# Shaping a Minibinder for Desulfoferrodoxin

Desulfoferrodoxin is a microbial non-heme iron protein that reduces superoxide. The site addressed here spans several β-strands and nearby loops, mixing aromatic and charged side chains.

Target sequence: MSEKSLFCGINKPADPANMTESEKKHTPVIECPDSVKAGEPFTVKINVGGISHVMEETHHIQWIELYSGDNFNARFDLTPVFTKPEVSITLVKGGKHNKATLRATERCNVHGQWEAVKEITVTE

Starting binder, 93 residues: GERVFNFAIEVTRFDRRMRRRLRRIARRVFRRLARAKGLPGARPRIEIEPVYRDEFGRLFAFLRVAYYVDSDDDTVSVDRDEMRAAVQAEVDA

Predicted starting complex, target first:
Amino acid sequence: MSEKSLFCGINKPADPANMTESEKKHTPVIECPDSVKAGEPFTVKINVGGISHVMEETHHIQWIELYSGDNFNARFDLTPVFTKPEVSITLVKGGKHNKATLRATERCNVHGQWEAVKEITVTE
Amino acid sequence: GERVFNFAIEVTRFDRRMRRRLRRIARRVFRRLARAKGLPGARPRIEIEPVYRDEFGRLFAFLRVAYYVDSDDDTVSVDRDEMRAAVQAEVDA
């Protein structure tokens, strides 16, 4: 019998409308257009988090990953001290579905893995 | 498209033997779960990171599993939580 470790699963805010400061520092914030056109590139910016997380050698965001549904898009490996946990990537979506779910995940070397999602509309 | 998931496995020690054991268990579990999901041809690439210690002193190894699904359906995948639980159970045995 043991206490639940922040490493054991994917952490999420208990109440997204009323996050604690710790939750704000760890929950990724996804910035991109709410609607994009199929075949046209658009920028996705990901910050960890609503309050910028520290990037110290002993306590930092190790990586940020982006997914479209279950499809992996990219991983950004971050080094401590001289980076901020803020990344950008250009995506292109196909027009098979009129919605896409962007999912950003990140891992803090002390506080485990956290994630956030954003739904967008994909027009033809 | 490419599927990737990350999960942690609690271990009592981490050396070359445990790393090999984790990789073998993870491959075996992945193949079983992939077959059950209708993905019998999916082949995992498994990375095992150096251990991390939580605030209670417990050791965790992080596994990153990547595989390709020859389909545009982004909802068909091996379940991360199911895989983590099964791998953990075998490591604990």

All structures and outcomes below are computed predictions, untested by experiment. Every swap is made in the binder, and each mutant is built on and compared with the running best, initially the starting design.

## The binder's sheet and adjoining loops

The first mutant has phenylalanine in place of Val4 and aspartate in place of Glu49. Val4, on the first strand, lies against target Tyr67 and Phe72, while Glu49, in a loop, forms salt bridges with target Arg75 and Arg107. The pair is predicted to diminish binding greatly, and no reliable complex emerges. The ring may be too bulky or the acid too short.

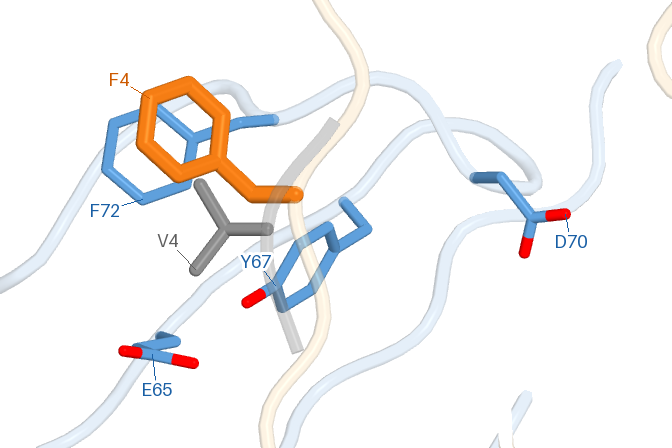
Phenylalanine (orange) in place of Val4 (gray), with target Glu65, Tyr67, Asp70 and Phe72 in blue. In every panel, a dashed line is a polar contact in that particular model; the discussion ignores those that don't recur across predictions.

Next comes isoleucine in place of Phe60, a third-strand residue resting on target Ser5, Phe7 and Cys8. Predicted binding diminishes sharply, and the binder cannot be placed with confidence. A branched aliphatic chain probably cannot cover this loop as a flat ring does.

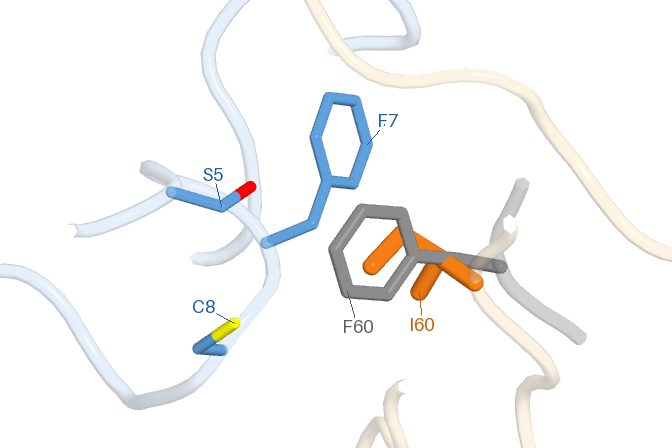
Isoleucine in place of Phe60, with target Ser5, Phe7 and Cys8.

Another mutant puts tryptophan in place of that same Phe60, with lysine in place of Glu2, which touches target Phe72 and pairs with its backbone. This is predicted to boost binding, and both swaps enter the running best. Lys2 keeps the old contacts; Trp60 does too, adding a hydrogen bond to target Ser5, although binder Ala8 leaves target Phe7. The broader indole may help, but the swaps are not separated.

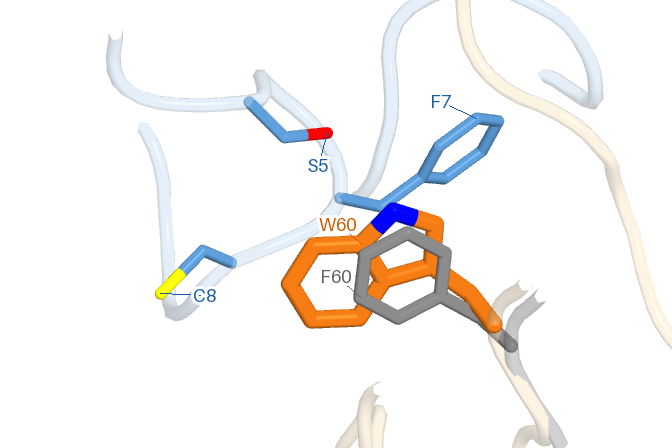
Tryptophan in place of Phe60, with target Ser5, Phe7 and Cys8.

Lysine in place of Phe56 is paired with tyrosine in place of Arg64. Phe56, in a loop, touches target Glu3 and Ser5; Arg64, on the third strand, forms a salt bridge with target Glu65 beside the like-charged target Arg75. The mutant is predicted to diminish binding severely. Lys56 gains a salt bridge to Glu3, while Tyr64 keeps only the Arg75 contact. The new ion pair may not repay the lost bridge and loop packing.

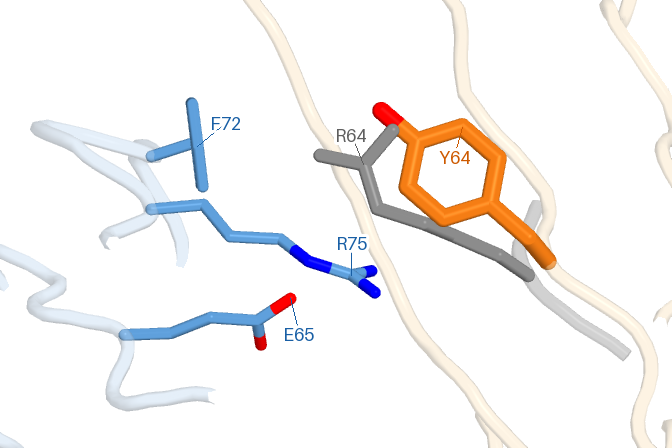
Tyrosine in place of Arg64, with target Glu65, Phe72 and Arg75.

## The margins of the interface

Proline in place of Ala66 alters a third-strand position with no lasting target contact. The swap is predicted to boost binding and is kept. Pro66 also stays clear, but binder Lys2 gains a backbone hydrogen bond to target Asn71, and binder Asp74 meets target Ser68. Proline may favorably restrain the backbone. Binder Trp60 loses its hydrogen bond to target Ser5, suggesting that bond is dispensable.

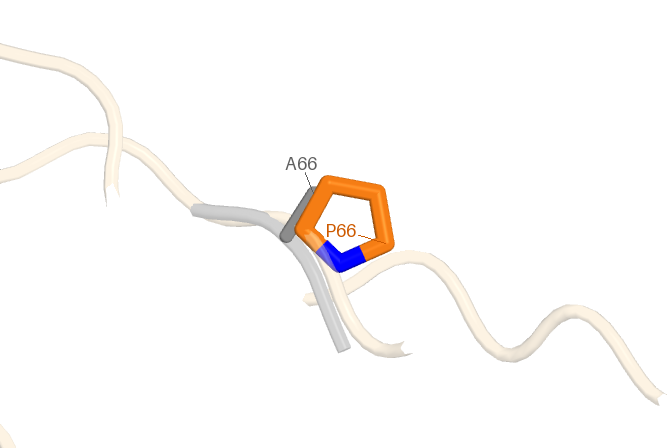
Proline in place of Ala66, with no target residue near enough to draw.

Alanine in place of Pro40 changes a loop residue that does not engage the target. Predicted binding is essentially unchanged, and alanine finds no partner either, so Pro40 stays.

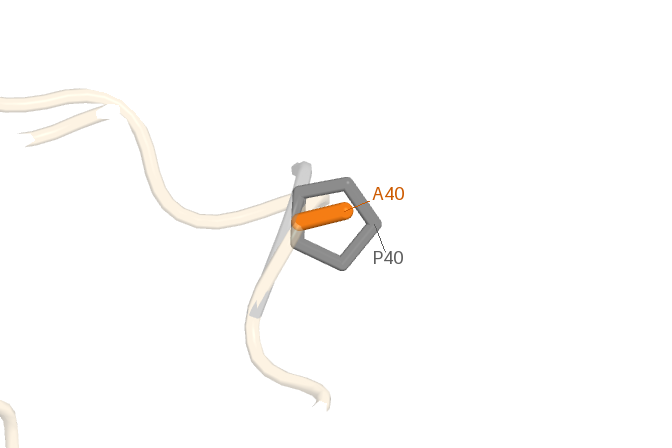
Alanine in place of Pro40, with no target residue near enough to draw.

Threonine in place of Ser77 adds a methyl group to a loop residue that hydrogen-bonds to target Asp70. This is expected to diminish binding greatly. Thr77 still touches Asp70 but loses the bond, binder Asp74 loses its backbone pairing with Asp70, and the contacts that arrived with Pro66 disappear. Branching probably displaces a closely fitted loop.

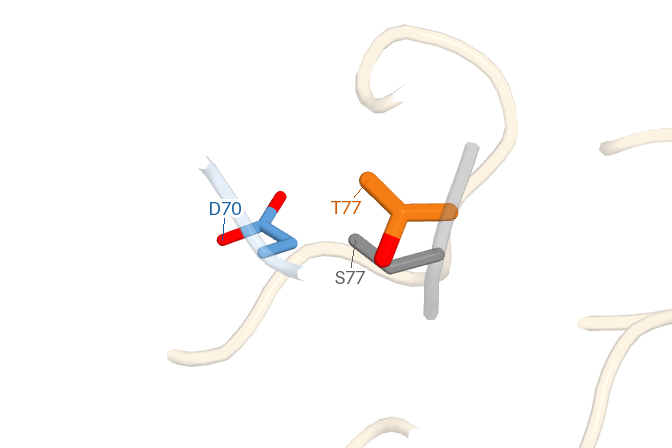
Threonine in place of Ser77, with target Asp70.

## The first strand and its neighbors

The next mutant carries histidine in place of Asn6 and alanine in place of Trp60. Asn6 touches target Trp63 and hydrogen-bonds to target Glu65; Trp60 covers the target's Phe7 loop. Modelled binding diminishes steeply, leaving no trustworthy arrangement to inspect. Losing the ring is a plausible cause, given the isoleucine result.

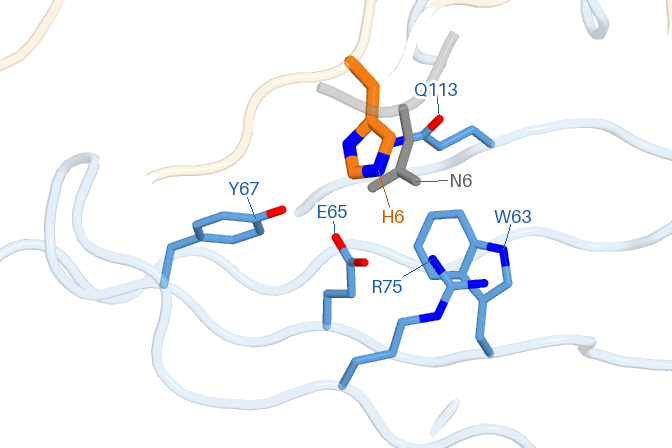
Histidine in place of Asn6, with target Trp63, Glu65, Tyr67, Arg75 and Gln113.

Histidine in place of Asn6 returns, now with methionine in place of Phe56, which leans on target Glu3. The combination is predicted to diminish binding. His6 preserves asparagine's contacts, but Met56 only grazes Glu3, and the contacts gained with Pro66 vanish. Either swap could be responsible.

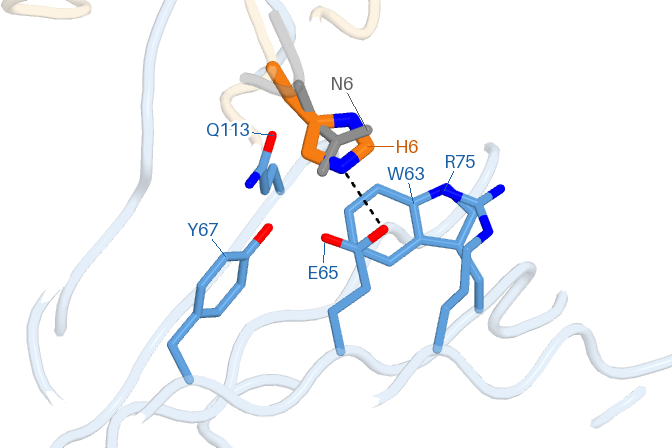
Histidine in place of Asn6, with target Trp63, Glu65, Tyr67, Arg75 and Gln113.

Methionine in place of Val4 lengthens the side chain lying on target Tyr67 and Phe72. Predicted binding diminishes. Met4 touches both rings but lacks valine's backbone hydrogen bond to Tyr67, and binder Arg64 loses its bridge to target Glu65. A compact residue probably lets the sheet sit closer.

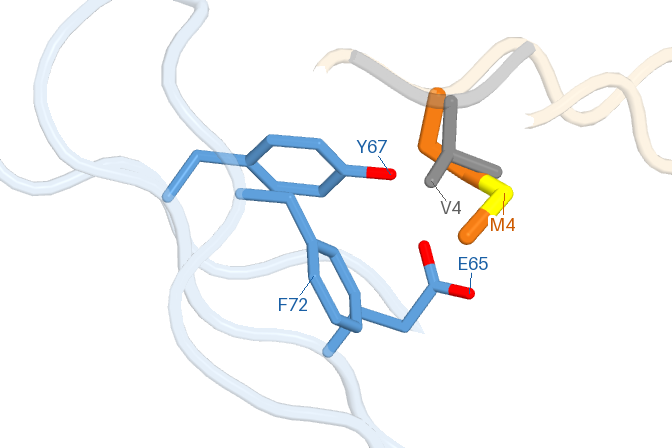
Methionine in place of Val4, with target Glu65, Tyr67 and Phe72.

## The second and third strands and surrounding contacts

Tryptophan in place of Glu49 comes with histidine in place of Arg58. Glu49 bridges target Arg75 and Arg107, and Arg58 hydrogen-bonds to the backbone of target Glu3. Together the swaps are predicted to diminish binding. Trp49 merely brushes the arginines and His58 holds no partner, so lost polar contacts are the likely cost.

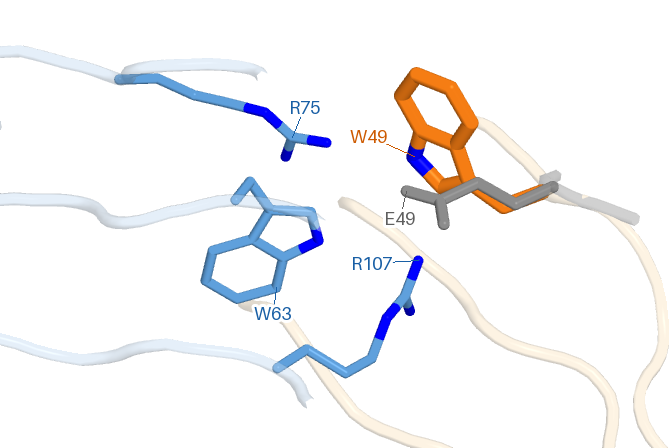
Tryptophan in place of Glu49, with target Trp63, Arg75 and Arg107.

Arginine in place of Tyr52 changes a second-strand residue that touches target Phe7 and Asn109 and hydrogen-bonds to target Gln62. This mutant is predicted to boost binding and becomes the running best. Arg52 keeps Phe7 and Asn109 but releases Gln62. Arginine can stack favorably on aromatic rings, though the contacts alone do not explain the gain.

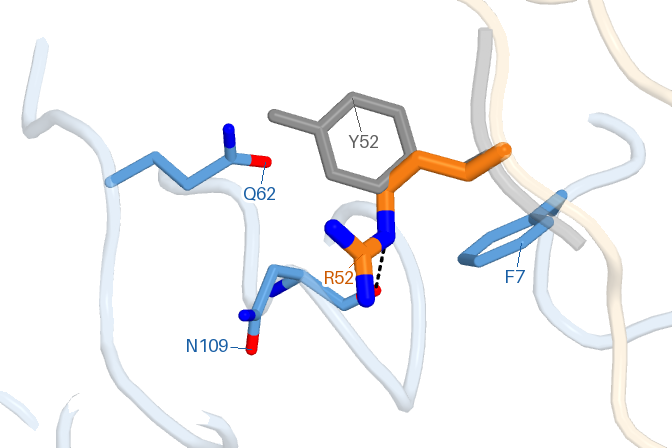
Arginine in place of Tyr52, with target Phe7, Gln62 and Asn109.

Tyrosine in place of Trp60 offers target Ser5, Phe7 and Cys8 a different ring. Binding is predicted to diminish. Tyr60 misses Cys8, suggesting that it fits the patch less completely.

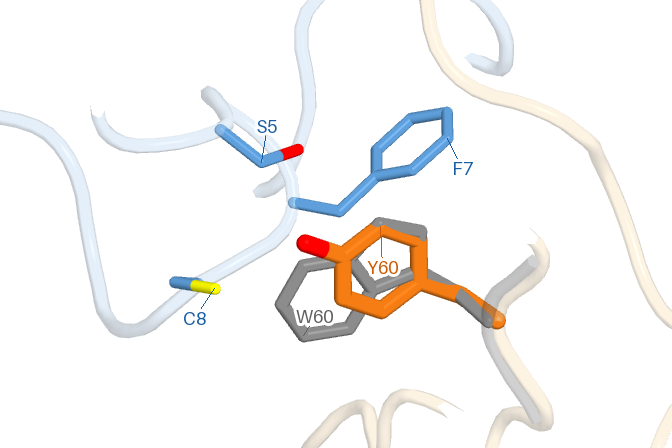
Tyrosine in place of Trp60, with target Ser5, Phe7 and Cys8.

Phenylalanine in place of Arg52 accompanies glycine in place of Asp74. Arg52 meets target Phe7 and Asn109; Asp74 nestles against target Ser68 and Gly69 and pairs with the backbone of target Asp70. Computed binding diminishes greatly. Phe52 adds contact with target Gln62, Gly74 keeps only the backbone bond, and binder Arg80 loses a salt bridge to target Glu115. Glycine may loosen the loop, though removing arginine may also matter.

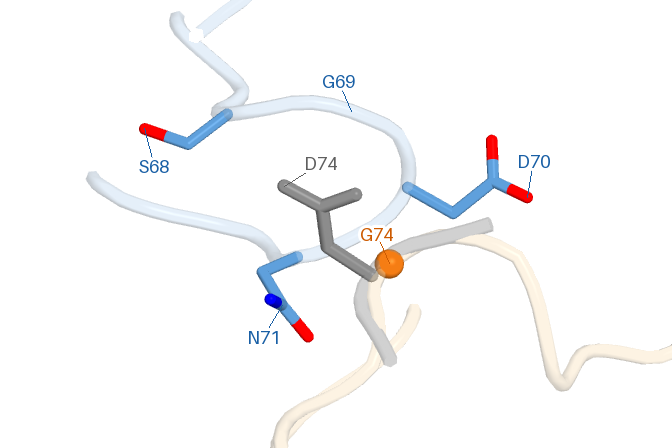
Glycine in place of Asp74, with target Ser68, Gly69, Asp70 and Asn71.

## Across the sheet and its rim

Glutamine in place of Arg3 is combined with lysine in place of Arg52. Arg3 touches target Asp70 and hydrogen-bonds to target Asn71, while Arg52 lies on target Phe7 and Asn109. The pair is expected to diminish binding. Lys52 retains both partners, but binder Gln3 and Lys2 lose Asn71, which may account for the decline.

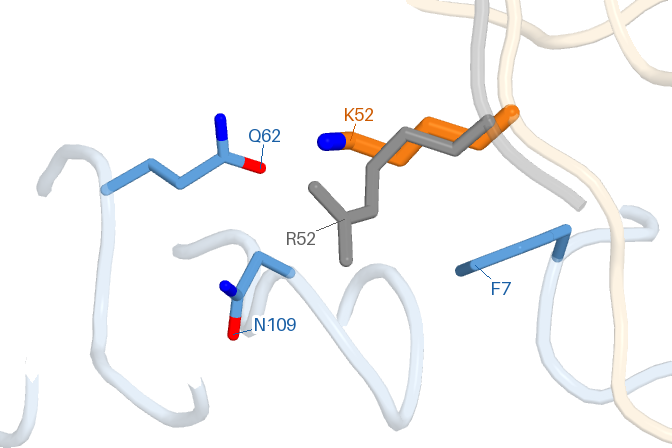
Lysine in place of Arg52, with target Phe7, Gln62 and Asn109.

Another mutant has arginine in place of Asn6, the partner of target Trp63 and Glu65, and valine in place of Trp60, over the target's Phe7 loop. It is predicted to diminish binding severely. Arg6 forms a salt bridge with Glu65 but approaches target Arg75 and Arg107; Val60 has no stable contact, and binder Glu49 loses its bridge to Arg75. Repulsion and the missing ring may both contribute.

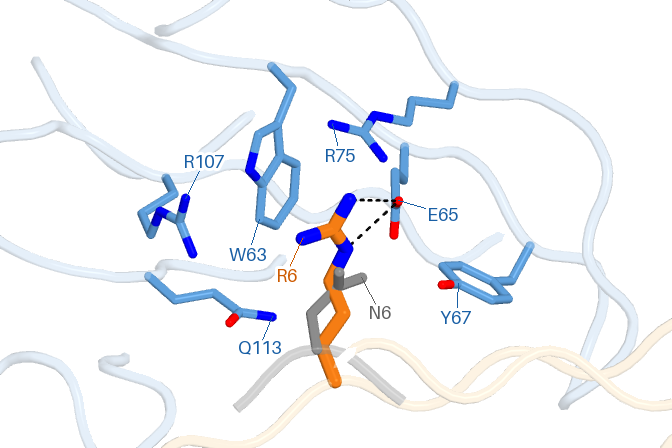
Arginine in place of Asn6, with target Trp63, Glu65, Tyr67, Arg75, Arg107 and Gln113.

Arginine in place of Thr12 adds charge at a loop position with no persistent target partner. Predicted binding stays about level, presumably because Arg12 also remains unengaged. The swap is not kept.

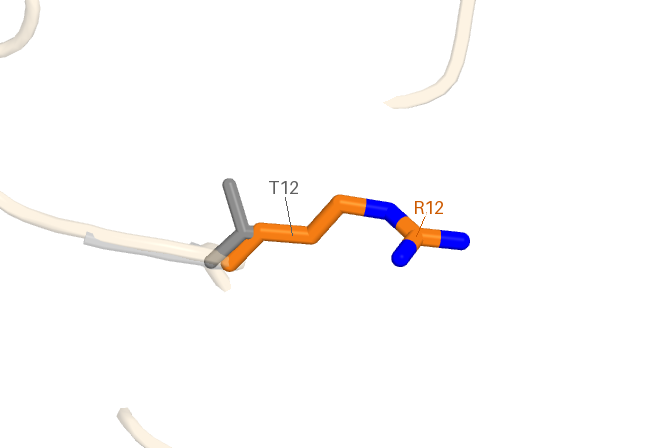
Arginine in place of Thr12, with no target residue near enough to draw.

Threonine in place of Arg52 and phenylalanine in place of Trp60 shrink two side chains that touch target Phe7. This mutant is predicted to diminish binding. Thr52 loses target Asn109, whereas Phe60 keeps tryptophan's partners. Shorter reach, a smaller ring or both could explain it.

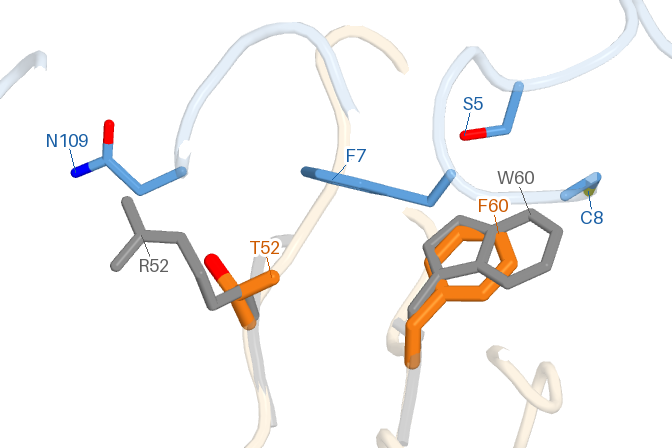
Phenylalanine in place of Trp60 and threonine in place of Arg52, with target Ser5, Phe7, Cys8 and Asn109.

## The whole interface

The overall best has lysine in place of Glu2, arginine in place of Tyr52, tryptophan in place of Phe60 and proline in place of Ala66. Together they are predicted to boost binding greatly over the start, with a confidently modelled interface.

Final binder: GKRVFNFAIEVTRFDRRMRRRLRRIARRVFRRLARAKGLPGARPRIEIEPVRRDEFGRLWAFLRVPYYVDSDDDTVSVDRDEMRAAVQAEVDA

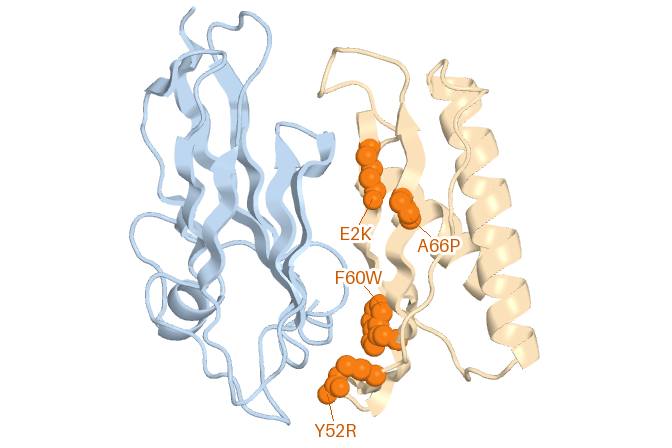
The final complex, with the target pale blue, the binder pale orange and side chains that differ from the start as orange spheres.

The predictions favor a broad aromatic, preferably tryptophan, at binder position 60 and arginine at 52, both against target Phe7. Along the first strand, they favor keeping Lys2 paired with target Phe72, Arg3 bonded to target Asn71, a compact Val4 and a neutral, polar Asn6. Charges are best left matched: binder Glu49 with target Arg75 and Arg107, and binder Arg64 with target Glu65. Binder Asp74 and Ser77 hold the target's Asp70 loop, and proline at binder position 66 appears to help indirectly.

The predictions argue against aliphatic residues at binder position 60, extra bulk at 4 and branching at 77. Less certainly, because these swaps come in pairs, they also disfavor glycine at 74, positive charge at 6, and losing the ring at 56 or the salt bridges at 49 and 64.